Shaping a nanobody against a bacterial nucleotidyltransferase

The target, a bacterial nucleotidyltransferase or one domain of it: MKPIHTEEVQRILILLQLDAQRLMERIKKREKEYLHRFNISRTRSHFKDIFANRYEEISISTLKNISEEVIISADNFYTQADNLHWYFKQTEDMGVAAEDYCAKTICDIQAAYNTLTAFLRAEITGETE

The starting nanobody: QVQLVESGGGSAQPGGSLRLSCAVSGSNLNPRLMGWFRQAPGKQRELVARISKSRGSTNYADSVKGRFTISRDNGWNTVYLQSNSLKPEDSAVYYCNVYVLNLPESGVYEYWGQGTQVTVSS

Computed backbone of the complex, before any changes:
Amino acid sequence: MKPIHTEEVQRILILLQLDAQRLMERIKKREKEYLHRFNISRTRSHFKDIFANRYEEISISTLKNISEEVIISADNFYTQADNLHWYFKQTEDMGVAAEDYCAKTICDIQAAYNTLTAFLRAEITGETE
Amino acid sequence: QVQLVESGGGSAQPGGSLRLSCAVSGSNLNPRLMGWFRQAPGKQRELVARISKSRGSTNYADSVKGRFTISRDNGWNTVYLQSNSLKPEDSAVYYCNVYVLNLPESGVYEYWGQGTQVTVSS
């Protein structure tokens, strides 16, 4: 088995997978709890905790050694998560319409996550010969 | 607009071989990850084999390592699964799965075939 990547690139891919996984888990697990807190207490401070991520810390120079498909699928996933975060920051009405939007948007985020994960797993665990 | 056409399924005896093919057609295709999944009745769909264009790497389920070989044509328009030493446990519907990159729109799209039945007599 020949290594596909340097150890540095391998660690970056693993960290990216972990970061994406944690973000997706927070979005799915806690979206109903956070919408409920807003409707009762009218606070938005908890959304920052849900959407926190380390992807924003990755430099362009680090990304140059990562495949096009990982870069594009990661960008798509994190952009959709950020769009949902932005929606929560701007929307005044968190009633039924907001719940329907969140449910659909989370499905789209899940699909983007599944795509990113497919590429990440293929590159992290793939073997050449 | 993108179509996946699966072929090569059918019946085999234990120890036999089948070669599955999946042809990917459409305009402006850039396949990056191609593979095969399978689903037996009452079971969840599972990865069988996958091949990555950018890395040239493959992944195999442990249950098929050494018996199945994934490959593709030079143009990355067709993916193959050479399935040797078939066992009754390999009986399932086999699905082609392809990820296509569209660089101008910065999109990655997932496509699934309709499935092809593989039946290995017990």

The site spans two helical stretches of the target, one bearing Glu68, Glu69 and Ile72, the other running from Asn114 to Thr125, along with loop residues such as Ile4, His5 and Glu127. Numbering is sequential along each chain, with no antibody scheme applied. Every structure and binding outcome here is predicted rather than measured.

What does L101V/S106D do to the starting design? In the binder's CDR3, Leu101 rests against target Ile72, while Ser106 grazes Ile72 and Asn76. The pair is predicted to diminish binding. Val101 hardly reaches Ile72 and Asp106 finds no lasting partner. Lost hydrophobic contact or added negative charge near an acidic helix could be responsible.

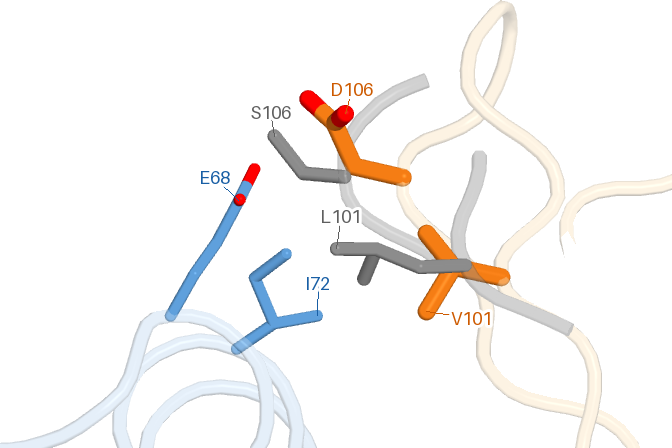
L101V/S106D beside target Glu68 and Ile72, with old side chains gray, new ones orange and target residues blue. The close-ups each come from a single predicted structure, whose polar contacts are dashed; the text goes by what most predictions agree on, which may be fewer bonds.

How does R32S/S106L fare? Binder Arg32, in CDR1, forms salt bridges with target Glu68 and Glu69, and Ser106 skims Ile72 and Asn76. This variant is predicted to boost binding and becomes the running best. Ser32 nestles against Glu69 and Phe119, Leu106 brushes Ile72, and binder Leu101 moves from Ile72 to Glu69. A closer fit may outweigh the lost salt bridges, though neither substitution can be credited alone.

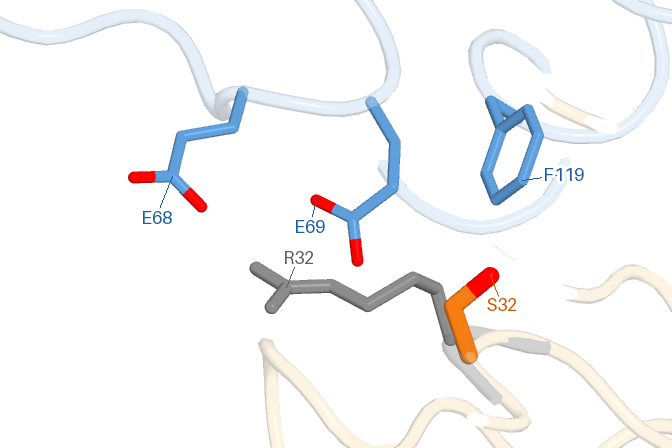
R32S with target Glu68, Glu69 and Phe119.

What about N59Q/L103F? Binder Asn59, in CDR2, hydrogen-bonds to the side chain and backbone of target Thr125, while Leu103, in CDR3, lies against Glu68. Together the substitutions are predicted to diminish binding sharply. Phe103 still meets Glu68, but Gln59 only skims Arg121, Ala122 and Thr125. The longer amide probably misses the hydrogen-bond geometry, although Phe103 may share the blame.

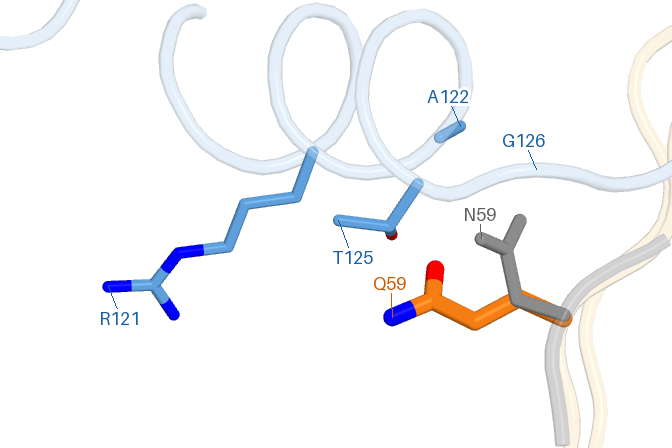
N59Q with target Arg121, Ala122, Thr125 and Gly126.

What happens with L101F? Binder Leu101 now leans on target Glu69. The substitution is predicted to diminish binding. Phe101 reaches Glu68, Glu69 and Ile72, but binder Ser32 loses Glu69, so the ring may gain its contacts by crowding a neighbor.

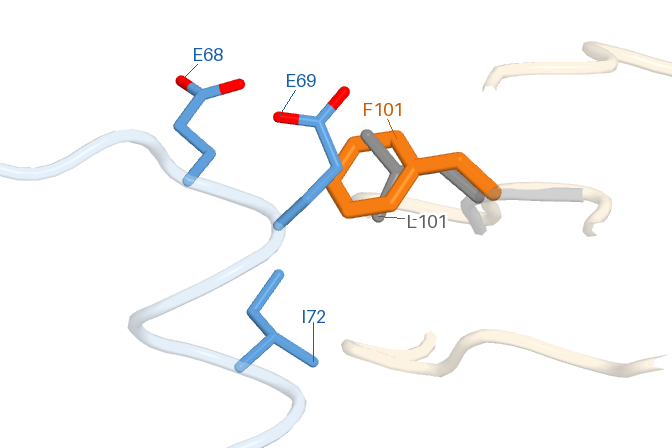
L101F with target Glu68, Glu69 and Ile72.

Does T58N change anything? Binder Thr58, in CDR2, makes a backbone-to-backbone hydrogen bond with target Glu127. Predicted binding stays about level, so threonine is retained. Asn58 keeps that bond, which needs no particular side chain, and adds one to Glu129, perhaps too exposed to count for much.

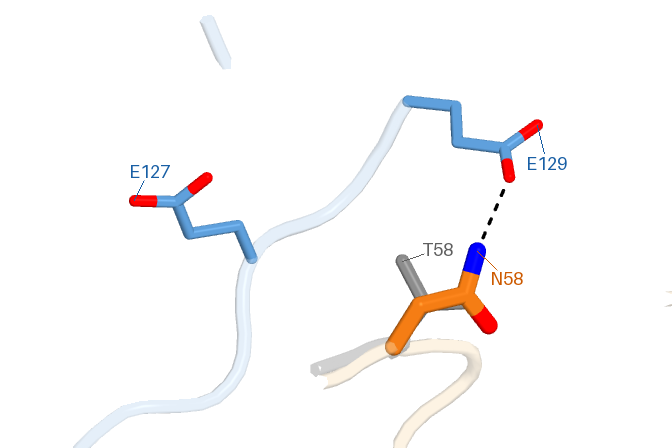
T58N with target Glu127 and Glu129.

How does G56T play out? Binder Gly56, in CDR2, just brushes target Thr128. Threonine is predicted to diminish binding greatly, and the nanobody no longer has a reliable placement. So faint a contact cannot explain this; the loop may need a backbone shape that glycine adopts easily.

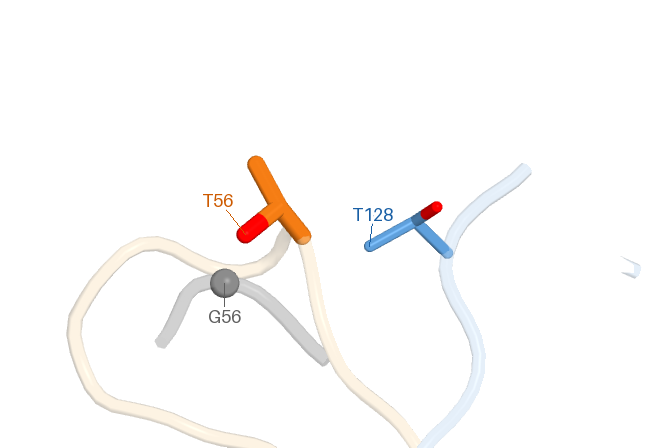
G56T laid onto the earlier design's pose, near target Thr128.

What follows from L33V? Binder Leu33, in CDR1, sits on the hydrophobic patch of target Ala118, Phe119 and Ala122. The change is predicted to diminish binding severely, leaving no dependable model of the complex. Valine is also hydrophobic, but is probably too short to fill the space.

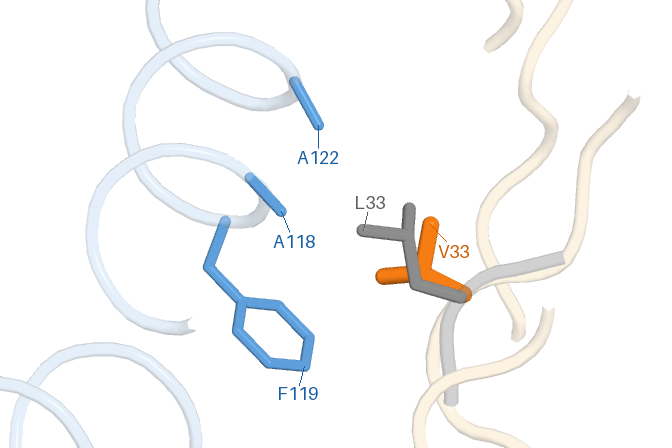
L33V laid onto the earlier design's pose, with target Ala118, Phe119 and Ala122.

And R50F? Binder Arg50, in CDR2, rests against target Ala118. Binding is predicted to be much the same, and arginine stays. Phe50 only grazes Ala118, binder Leu47 gains contact with Arg121, and Asn59 trades its bond to the Thr125 backbone for one to that of Arg121. These shifts appear to cancel.

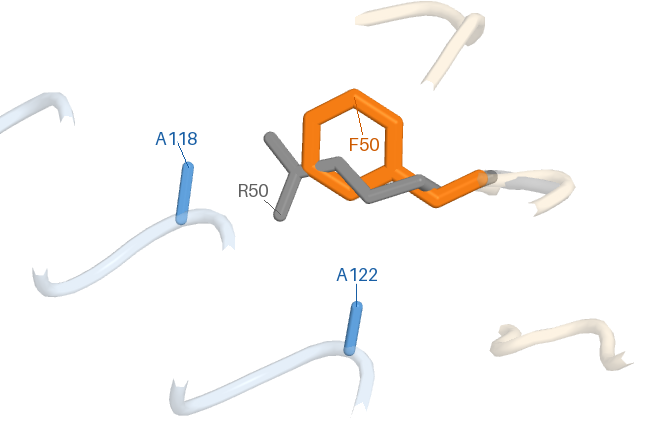
R50F with target Ala118 and Ala122.

What does L103R bring? Binder Leu103 lies against target Glu68 with no way to answer its charge. Arginine is predicted to boost binding, giving a new running best. It keeps the contact and adds a salt bridge to Glu68, while binder Leu101 shifts from Glu69 to Glu68. Charge pairing is the likely benefit.

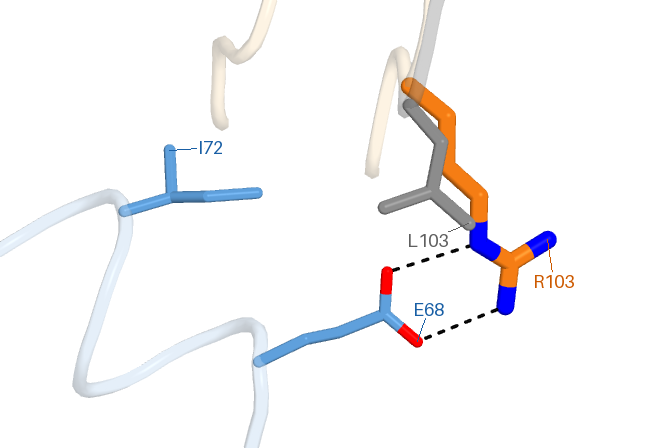
L103R with target Glu68 and Ile72.

How does R55S/Y99R do? Binder Arg55, in CDR2, touches target Ile4 and Ser67, hydrogen-bonds to the Asn65 backbone and forms a salt bridge with Glu123. Tyr99, in CDR3, covers Thr115, Ala118 and Phe119. The pair is predicted to diminish binding drastically, and no trustworthy arrangement emerges. Either loss might suffice, since serine lacks arginine's reach and charge, and arginine lacks tyrosine's ring.

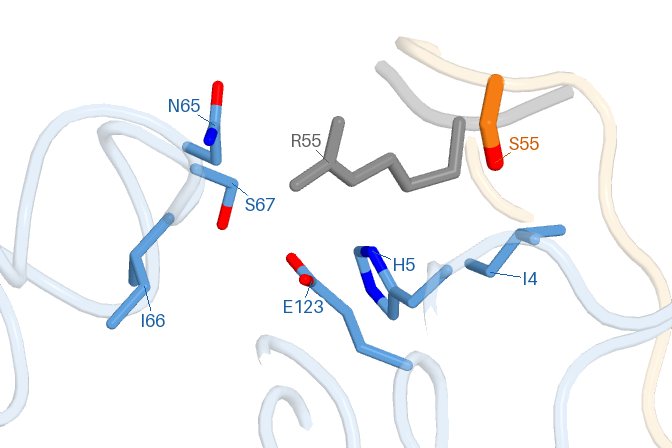
R55S laid onto the earlier design's pose, with target Ile4, His5, Asn65, Ile66, Ser67 and Glu123.

What comes of Y99Q alone? Binder Tyr99 spreads its ring across target Thr115, Ala118 and Phe119. Glutamine is predicted to diminish binding by a wide margin. It holds no stable contact, and the nanobody shifts, with Leu101 reaching Ile72 while Ser32 and Arg55 each lose a contact. This largely nonpolar surface seems to need a broad ring over it.

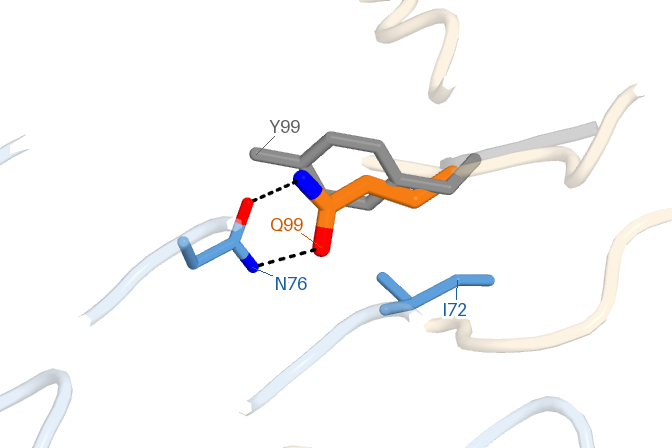
Y99Q with target Ile72 and Asn76, the old binder laid onto the new pose.

Where does N59S/L101E lead? Binder Asn59 hydrogen-bonds to target Thr125, and Leu101 touches Glu68. This combination is predicted to diminish binding. Ser59 still bonds to Thr125 and also to the Gly126 backbone, but Glu101 sits close to the like-charged Glu69, and binder Ser32, Arg103 and Val108 lose contacts along that helix. Repulsion is the likelier cause, though the substitutions are not separated.

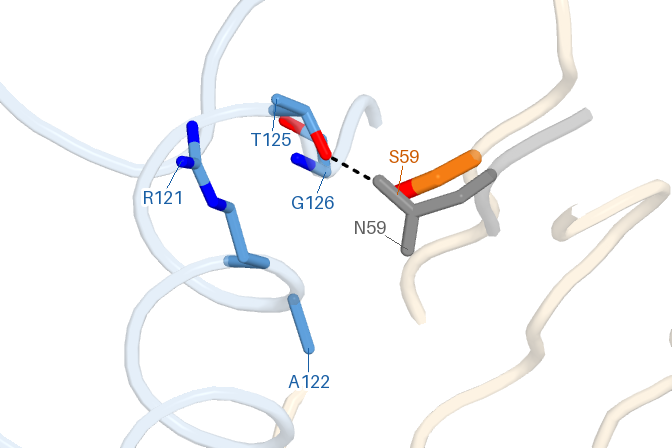
N59S with target Arg121, Ala122, Thr125 and Gly126.

What is the effect of S57I? Binder Ser57, in CDR2, fits against target Ile4 and Gly126. Isoleucine is predicted to diminish binding. It meets Ile4, Ala122, Glu123 and Glu127, yet binder Arg50 leaves Ala118 and Asn59 switches from the Thr125 backbone to that of Ala122. The bulk may push the loop off its preferred seat.

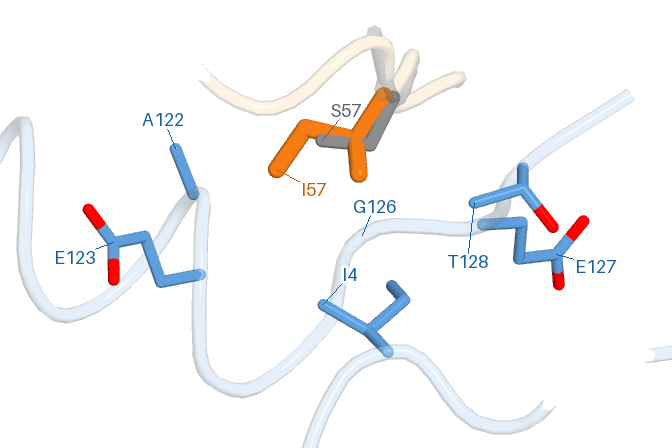
S57I with target Ile4, Ala122, Glu123, Gly126, Glu127 and Thr128.

What about L33Y? Binder Leu33 still occupies the patch formed by target Ala118, Phe119 and Ala122. Tyrosine is predicted to diminish binding steeply, and the modelled docking becomes uncertain. Taken with the valine result, this suggests a snug space that suits leucine's size and shape.

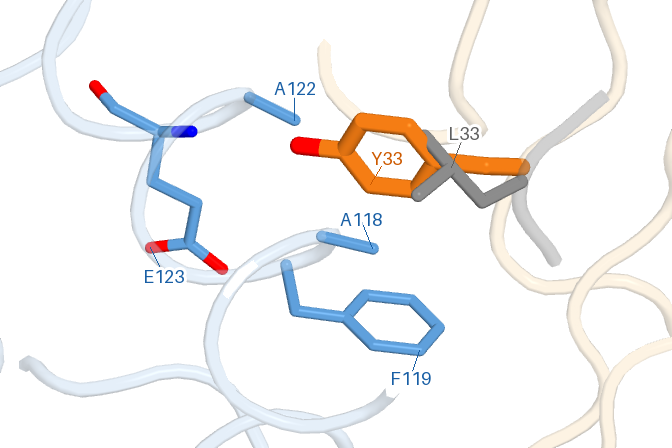
L33Y laid onto the earlier design's pose, with target Ala118, Phe119, Ala122 and Glu123.

How does S52L turn out? Binder Ser52, in CDR2, has no consistent contact with the target. Leucine is predicted to boost binding, and this variant takes over as the running best. Leu52 settles against target Phe119, Ala122 and Glu123. Covering more of the hydrophobic patch probably outweighs the losses nearby, which include binder Ser54's hydrogen bond to Glu69.

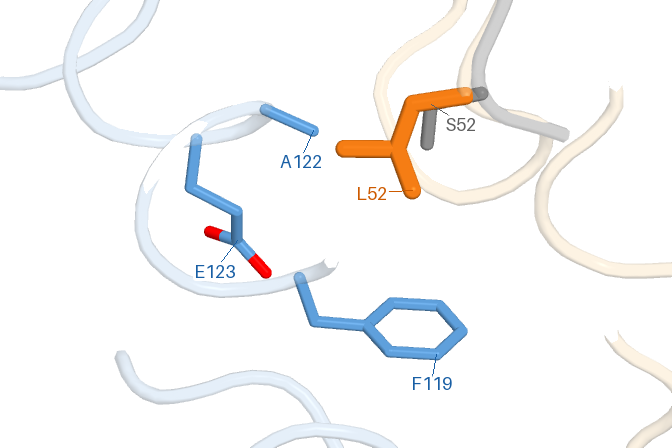
S52L with target Phe119, Ala122 and Glu123.

What does L106G do? Binder Leu106 makes only glancing contact with target Ile72. Glycine is predicted to diminish binding greatly. It too grazes Ile72, while binder Leu101 moves from Glu69 to Ile72, Arg55 loses His5 and Ser54 regains its bond to Glu69. These contacts hardly explain so large a drop; glycine may make CDR3 too flexible.

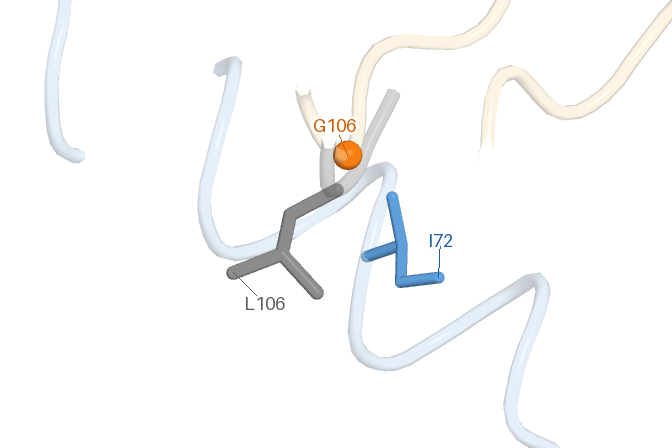
L106G with target Ile72.

What happens with R55L? Binder Arg55 lies along target Ile4 and His5 and forms a salt bridge with Glu123. The substitution is predicted to diminish binding heavily, with no convincing placement on the target. Leucine offers hydrophobic surface but, like serine, lacks the length and charge that this spot seems to require.

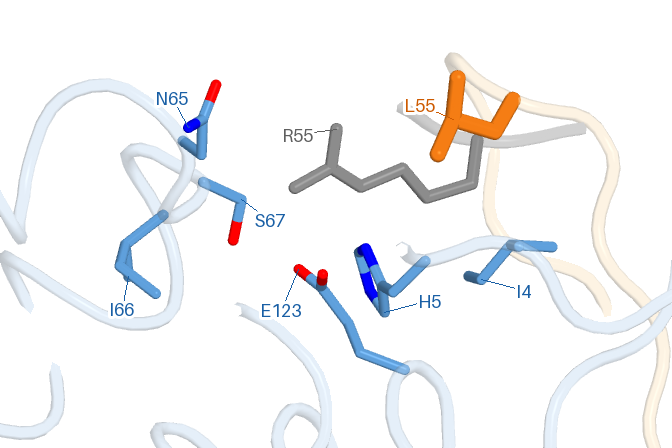
R55L laid onto the earlier design's pose, with target Ile4, His5, Asn65, Ile66, Ser67 and Glu123.

The best design overall carries R32S/S52L/L103R/S106L. It has a confidently modelled interface and is predicted to bind far better than the start.

Its sequence: QVQLVESGGGSAQPGGSLRLSCAVSGSNLNPSLMGWFRQAPGKQRELVARILKSRGSTNYADSVKGRFTISRDNGWNTVYLQSNSLKPEDSAVYYCNVYVLNRPELGVYEYWGQGTQVTVSS

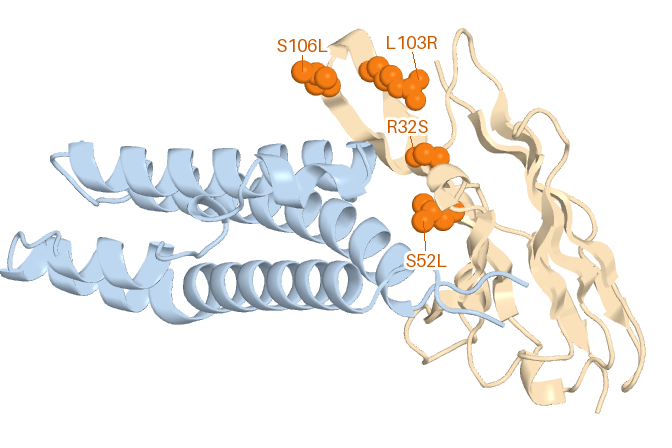
The final complex, with the target pale blue, the binder pale orange and side chains that differ from the start as orange spheres.

So what does this target want? The predictions favor well-fitted hydrophobic cover around target Phe119, supplied by leucines at binder positions 33 and 52 and tyrosine at 99, with Val108 extending it to Ile72. They favor arginines at 55 and 103, paired with target Glu123 and Glu68. Along the target's Thr125 to Glu127 stretch, they favor hydrogen bonds from binder Asn59 and the backbone of 58, with small residues at 56 and 57. Leucine is preferred at 101, as is the combination of Ser32 and Leu106, while 50 and 58 tolerate the changes tried.

The predictions argue against resizing Leu33, replacing Arg55 or Tyr99, adding bulk at 56, 57 or 101, and putting glycine at 106. They also hint that acidic side chains should stay away from target Glu68 and Glu69. Extra contacts alone are a poor guide, since a larger side chain can win them while displacing its neighbors.